Nanobody side chains at the surface of a polyketide cyclase

The target was a polyketide cyclase from Erwiniaceae, and the starting design was a nanobody. All structures and changes in binding described here came from computation, not measurement.

Target sequence: MLPSHVVTQTIARNWVDLYETIWKPTFFPRWAAGLSQSEMSPQGERWKTSGPAGEVLIRFTDHNPYGIMDHYVDSGLGKEVYVPMRIIANEQGAQVMITLFCDSLTSEAHFAEDIAAVERDLQTLNQLMTG

Starting design: QVQLQESGGGLVEAGGSLRLSCLGSGLTSKLLDMGWFRQAPGKEREFVASISVDDGETNYADSVKGRFTISRDNAKNTVYLQMSSLKPEDTAVYYCAGRISWPFRVWGQGTQVTVSS

Structure prediction before any mutation:
Amino acid sequence: MLPSHVVTQTIARNWVDLYETIWKPTFFPRWAAGLSQSEMSPQGERWKTSGPAGEVLIRFTDHNPYGIMDHYVDSGLGKEVYVPMRIIANEQGAQVMITLFCDSLTSEAHFAEDIAAVERDLQTLNQLMTG
Amino acid sequence: QVQLQESGGGLVEAGGSLRLSCLGSGLTSKLLDMGWFRQAPGKEREFVASISVDDGETNYADSVKGRFTISRDNAKNTVYLQMSSLKPEDTAVYYCAGRISWPFRVWGQGTQVTVSS
């Protein structure tokens, strides 16, 4: 069982409206700087994009009524990293959550840097959706 | 892109030693952590050892502590796994792994280590 951290961001938009706006893989590059630095292009059941250090393949969750935006990131050899991402209702607004797992390869200091980067990406998403 | 290449695998008798090497190429300045995993036939891939590129902090799986040493040569972008007191249960394909930022991980193709009784 790995150490984990949930990054959360409130966004002042109805949660269904938010989900329907951001669920598609092609939207991720507009806010998720840590995940994608180029447009998403389909490749079978996965999507190809440029990550921070090269091409990656990402498998996304299909459109659903639950606000699930889980995705699986493959940087090579078919070894996926699970990225849980959810949108839930918070009264008239929404709460977006991303869970990070600290695997044995990752130092404690680098895990803290990962958390901060995800926080910045969700702040970008909030600005994009409310500004 | 970052690419990782393992070398140094082979056949060795129980109690013997072997040194694995992992050479990084491409955008290696993006690597923050490097390490080794292994996968025995019919088993899940398991963590062996890791090293932080910045400060050299190391971690080891309990099953290899005291027998394996991970080290890094910054000048050559190479990580080593010195394996000593090898046991038949150490037989596996050994994979080099690197971490750029969450959630990105890069893997080598693997090198076979076989420890005979």
């Amino acid at each position: 069982m790995l150490p984990s951290h949930v990054v959360t961001q409130t966004i002042a938009r109805n949660w269904v409206d938010l989900y329907e706006t951001i669920w598609k893989p092609t939207f991720f590059p507009r806010w998720a700087a840590g995940l994608s630095q180029s447009e998403m292009s389909p490749q079978g059941e996965r999507w190809k994009t440029s990550g921070p250090a090269g091409e990656v393949l990402i498998r996304f969750t299909d459109h659903n009524p639950y606000g699930i935006m889980d995705h699986y990131v493959d940087s090579g050899l078919g070894k996926e990293v699970y990225v849980p991402m959810r949108i839930i209702a918070n009264e008239q607004g929404a709460q977006v959550m991303i869970t990070l797992f600290c695997d044995s390869l990752t130092s404690e200091a680098h895990f803290a840097e990962d958390i901060a980067a995800v926080e910045r990406d969700l702040q970008t998403l909030n600005q994009l959706m409310t500004g | 892109q970052v690419q990782l290449q393992e070398s140094g695998g082979g056949l060795v008798e129980a109690g013997g030693s072997l040194r694995l090497s992992c050479l990084g190429s491409g955008l290696t300045s993006k690597l923050l952590d490097m390490g080794w995993f292994r996968q025995a036939p019919g088993k899940e891939r398991e963590f062996v050892a890791s090293i932080s590129v910045d400060d050299g902090e190391t971690n080891y799986a309990d099953s290899v502590k005291g027998r394996f040493t991970i080290s890094r040569d910054n000048a050559k972008n190479t990580v080593y796994l010195q394996m000593s007191s090898l046991k038949p249960e150490d037989t596996a394909v050994y994979y080099c792994a690197g971490r750029i930022s969450w959630p990105f991980r890069v893997w080598g193709q693997g090198t076979q280590v076989t420890v005979s009784s």

Residues are numbered sequentially along each chain, without an antibody numbering scheme. The binder's CDR3 made most of the contacts, with W102, P103 and F104 against a hydrophobic target surface that included L35, V56, V73, V81, V83 and L100. Binder R99 and R105 formed salt bridges with target D114 and D103, respectively. CDR1 and CDR2 met the target's helical H110, while binder D33, F37 and S50 gathered around its loop residue L105. Each trial modified the best design so far, called the incumbent.

1. Carrying D to Y at position 54, the binder was predicted to bind worse than the incumbent. The CDR2 aspartate had hydrogen-bonded to target H110, which tyrosine only grazed. Losing that polar partner probably mattered, although framework contacts with target L77 and K79 also disappeared. Aspartate stayed.

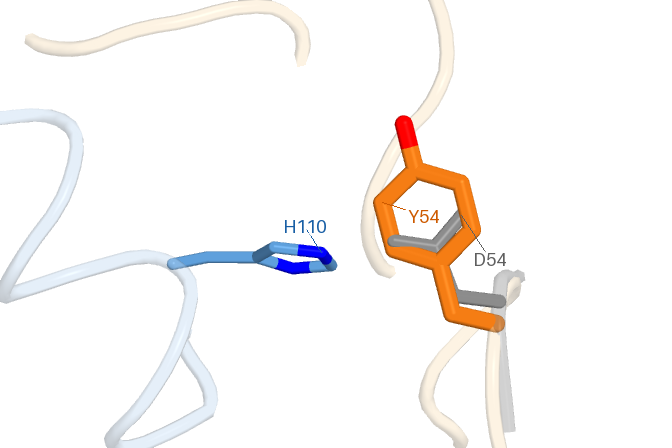
D to Y at binder position 54 beside target H110, with the old side chain gray, the new one orange and target residues blue. Here and below, any dashes link polar atoms that lie close in one sampled model; the text follows the consensus of the predictions, so the two can differ.

2. With R to K at position 105, predicted affinity was higher than the incumbent's. Lysine kept this CDR3 position's salt bridge to target D103 but gave up a backbone hydrogen bond to target S75 and packing against target L105. Positive charge was apparently sufficient, though the contacts did not explain the gain. This variant became the incumbent.

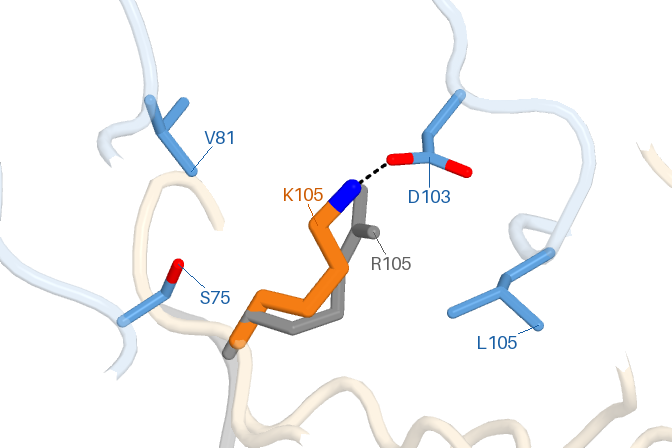
R to K at position 105, with target S75, D103 and L105.

3. For the variant with L to P at position 27 and S to A at position 50, modelled binding remained about the same. Proline in CDR1 lost leucine's contact with target A53. Alanine in CDR2 still lay against target L105 but lacked the hydroxyl that had bonded to the backbone of target S104. Neither lost contact seemed essential, and the incumbent stood.

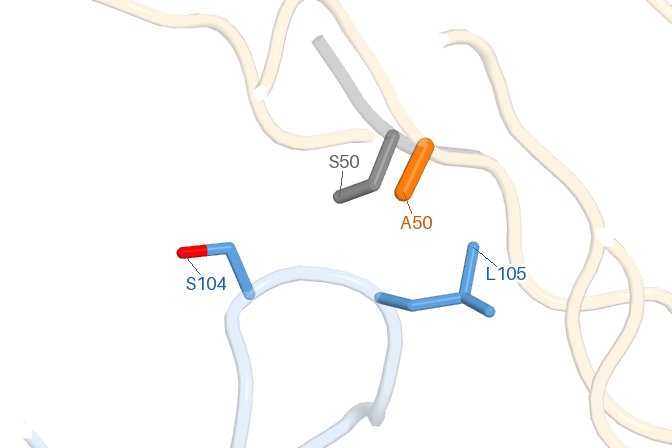
S to A at position 50, with target S104 and L105.

4. Replacing S with M at position 101 yielded a binder expected to grip less firmly than the incumbent. The CDR3 serine had scarcely reached target P52 and D114, whereas methionine packed against P52. The added contact did not explain the decline; perhaps serine better suited the loop's shape. Serine was retained.

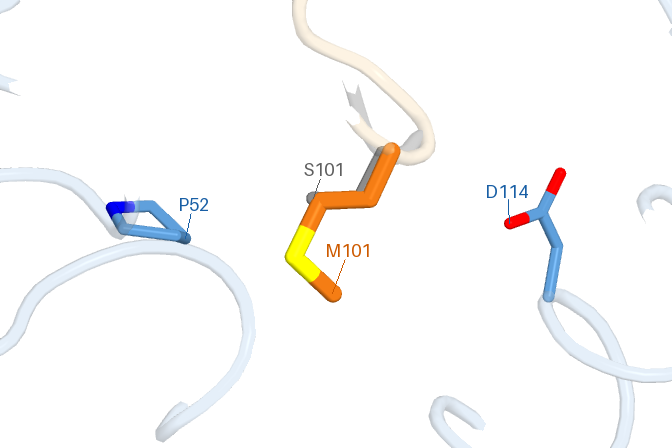
S to M at position 101, with target P52 and D114.

5. For L to K at position 32 with I to V at position 100, the prediction was essentially unchanged binding. Lysine in CDR1 preserved the packing against target H110 and added a salt bridge to target E113, but binder D54 now lay near that same negative charge. The shorter valine in CDR3 held target A53 and lost P52. Gains and losses may have cancelled, and neither replacement was kept.

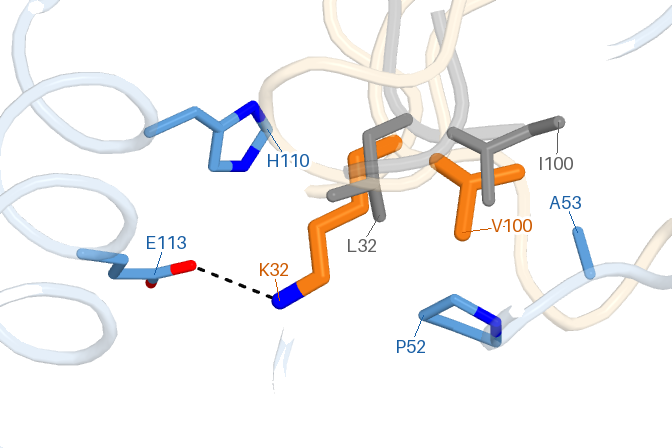
L to K at position 32 and I to V at position 100, with target P52, A53, H110 and E113.

6. The binder with R to H at position 99 and W to N at position 102 was predicted to outbind the incumbent. Histidine exchanged arginine's salt bridge to target D114 for a hydrogen bond, kept the bond to target T106 and added packing against target L105. Asparagine lost tryptophan's reach to target V83 and V118 but retained the contact with L100 and the backbone bond to D114. Binder K105 also gained a hydrogen bond to T106. This polar network may have outweighed the lost hydrophobic contact, though neither replacement was tested alone. Both were carried forward.

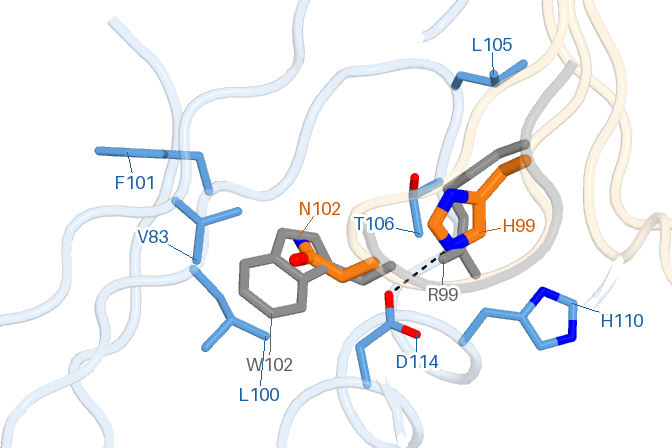
R to H at position 99 and W to N at position 102, with target V83, L100, L105, T106 and D114.

7. Carrying L to I at position 32 and S to I at position 101, the binder fared far worse than the incumbent in the prediction. I32 stayed against target H110 and added a backbone hydrogen bond to it, while I101 packed against target P52. However, binder H99 lost its bond to target T106. As in trial 4, bulk at 101 may have disturbed CDR3. The pair was discarded.

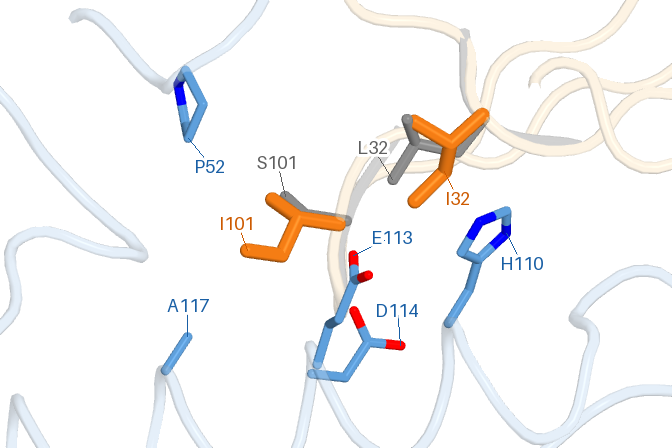
L to I at position 32 and S to I at position 101, with target P52, H110 and D114.

8. With L to I at position 27 and S to Y at position 50, computed affinity was far below the incumbent's. Isoleucine lost contact with target A53. Tyrosine still met target L105, but traded serine's hydrogen bond to the target backbone at S104 for one at S107. Since trial 3 had tolerated losing the same contacts, crowding by the ring was a plausible cause. Neither replacement was adopted.

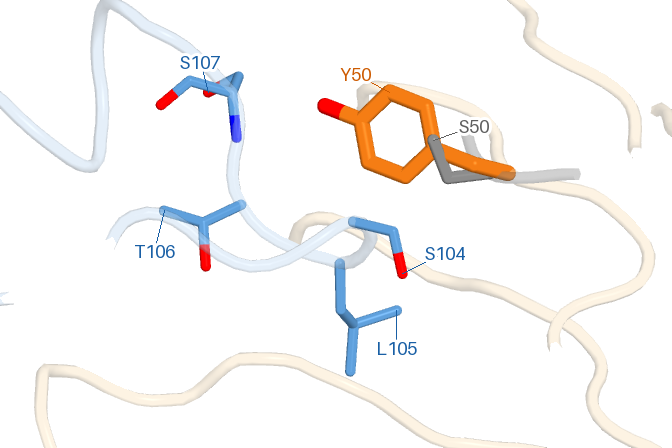
S to Y at position 50, with target S104, L105 and S107.

9. For G to F at position 35 with A to G at position 97, predicted binding deteriorated sharply. Both original residues had only brushed target L105. Phenylalanine now packed against it, while glycine made no lasting contact. Binder L27 and K30 also left target A53, suggesting that the ring shifted the binder, though glycine might have loosened the base of CDR3. The incumbent remained.

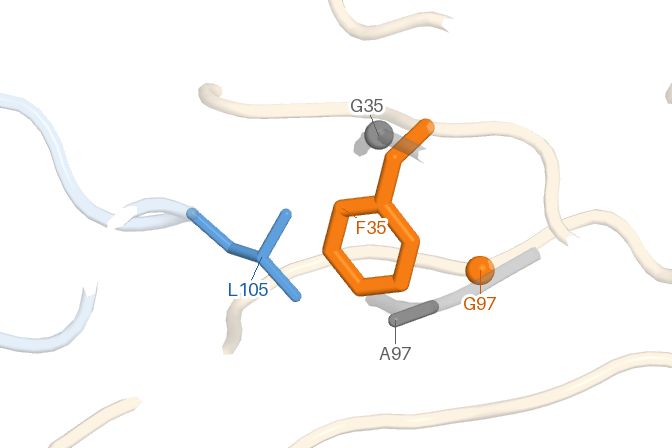
G to F at position 35 and A to G at position 97, with target L105.

10. Replacing L with F at position 32 and S with H at position 52 gave a weaker predicted grip than the incumbent's. Phenylalanine lost leucine's hold on target H110. Histidine in CDR2 packed against target S107, which serine had hardly reached, but this apparently did not compensate. Both replacements were dropped.

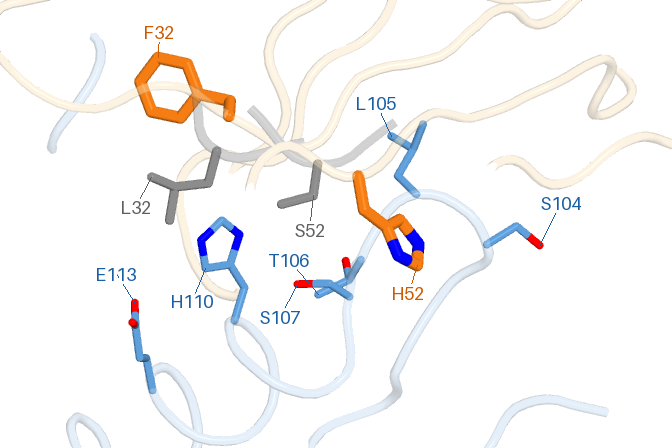
L to F at position 32 and S to H at position 52, with target S107 and H110.

11. For D to S at position 33 with S to D at position 101, the forecast was much weaker binding. The CDR1 aspartate had packed against target L105, T106 and H110 and hydrogen-bonded to H110 and the S107 backbone. Serine managed only a bond to the L105 backbone. D101 barely reached target P52 and D114, and binder H99 again lost its bond to T106. Dismantling D33's network was probably costly, though a new negative charge near D114 could have contributed. The incumbent was kept.

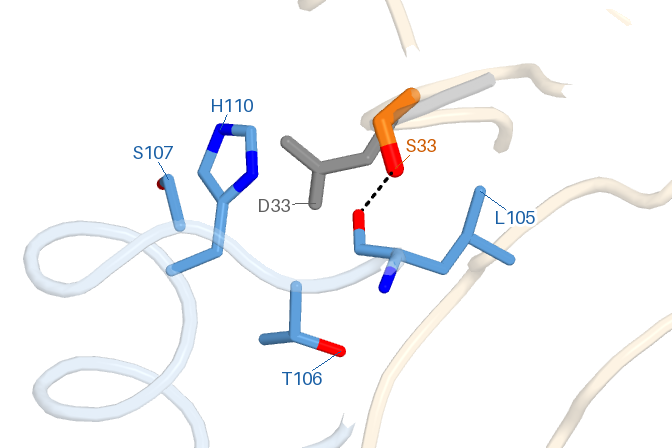
D to S at position 33, with target L105, T106, S107 and H110.

12. The binder with L to P at position 32 and S to T at position 52 was expected to underperform the incumbent. Proline lost the contact with target H110, while threonine gained packing against target S107. The echo of trial 10 suggested that position 32 should stay against H110. Neither replacement was retained.

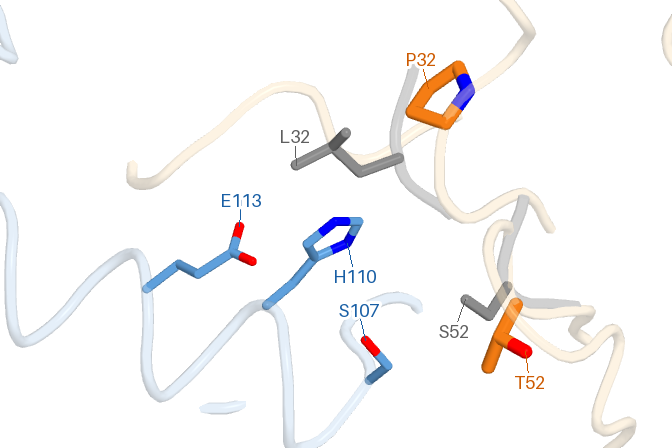
L to P at position 32 and S to T at position 52, with target S107 and H110.

13. Carrying L to K at position 32 and V to L at position 53, the binder was predicted to bind better than the incumbent. Lysine packed against target H110 as leucine had, this time without a salt bridge to target E113. Neither residue at 53 made steady target contact, but neighbouring binder D54 gained packing against H110. A subtle adjustment of CDR2 was possible, although the credit could not be divided. This variant became the incumbent.

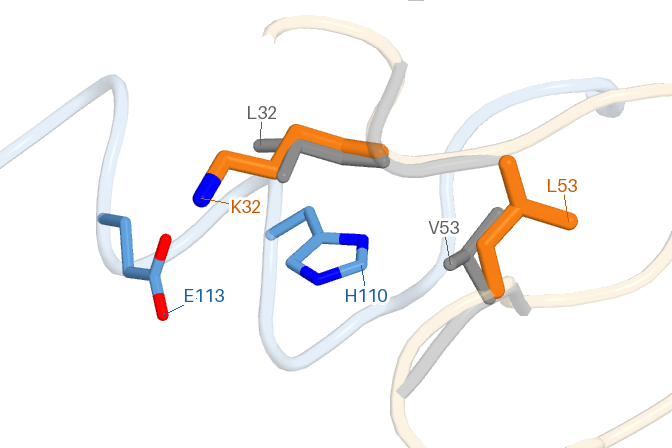
L to K at position 32 and V to L at position 53, with target H110 and E113.

14. With H to Q at position 99 and K to H at position 105, modelled affinity fell far below the incumbent's. Glutamine kept the hydrogen bond to target T106 but lost the one to D114. Histidine, usually uncharged, reduced the salt bridge with target D103 to a hydrogen bond and lost lysine's bond to T106. Weaker pairing with both aspartates was a likely cause, and the pair was rejected.

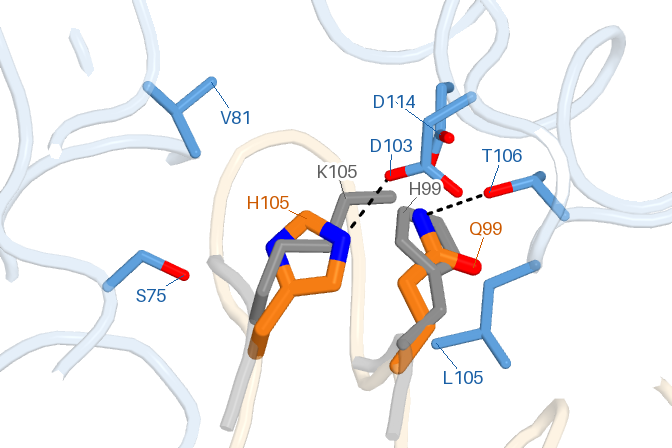
H to Q at position 99 and K to H at position 105, with target D103, T106 and D114.

15. For K to L at position 30 with S to D at position 52, predicted binding held roughly steady. Leucine in CDR1 rested against target A53, as lysine had. Aspartate hydrogen-bonded to target S107 and packed against S107 and H110. Meanwhile, binder D54 lost its packing against H110, and binder L27 and I100 left A53, perhaps offsetting the gain. The incumbent stood.

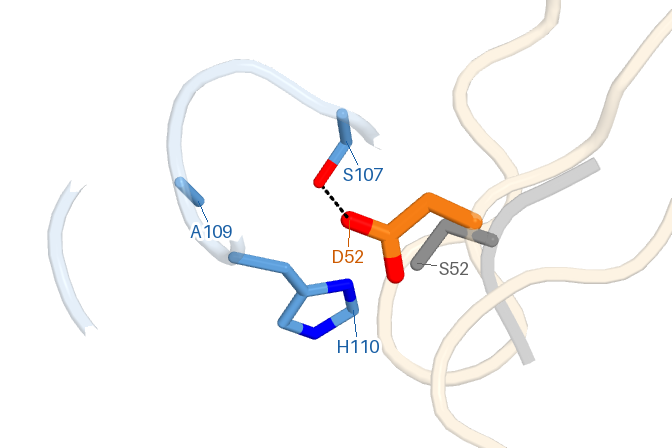
S to D at position 52, with target S107, A109 and H110.

The best design came from trial 13 and carried K32, L53, H99, N102 and K105. It was predicted to bind far better than the start, with a confidently modelled interface.

Final design: QVQLQESGGGLVEAGGSLRLSCLGSGLTSKLKDMGWFRQAPGKEREFVASISLDDGETNYADSVKGRFTISRDNAKNTVYLQMSSLKPEDTAVYYCAGHISNPFKVWGQGTQVTVSS

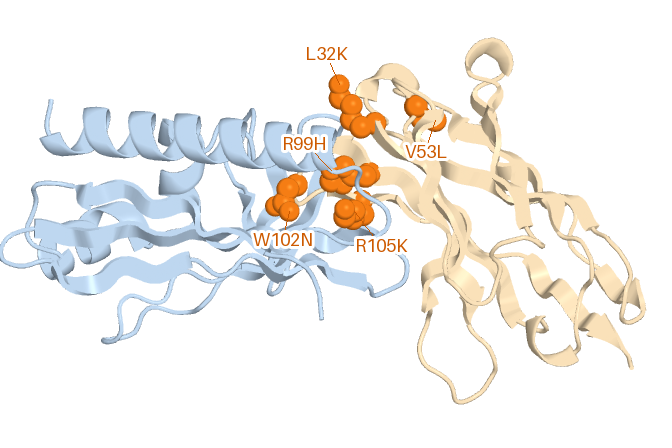
The final complex, with the target pale blue, the binder pale orange and side chains that differ from the start as orange spheres.

For this target, the predictions favored a CDR3 combining hydrophobic and polar contacts. Binder P103 and F104, never varied, covered the target's valine-rich surface. Beside them, the preferred residues were lysine at 105 to pair with target D103, histidine at 99 to hydrogen-bond with target T106 and D114, and, alongside that histidine, asparagine at 102. Around target H110, the predictions favored aspartates at binder positions 33 and 54 and a flexible side chain at 32, best of all lysine accompanied by L53.

The predictions argued against aromatic rings at binder positions 35 and 50 near target L105, phenylalanine or proline at 32, and larger residues than serine at 101. Only the last had support from a single replacement, so the others were less certain. An added contact often accompanied weaker predicted binding, and the favored designs preserved the polar contacts with target D103, T106, H110 and D114.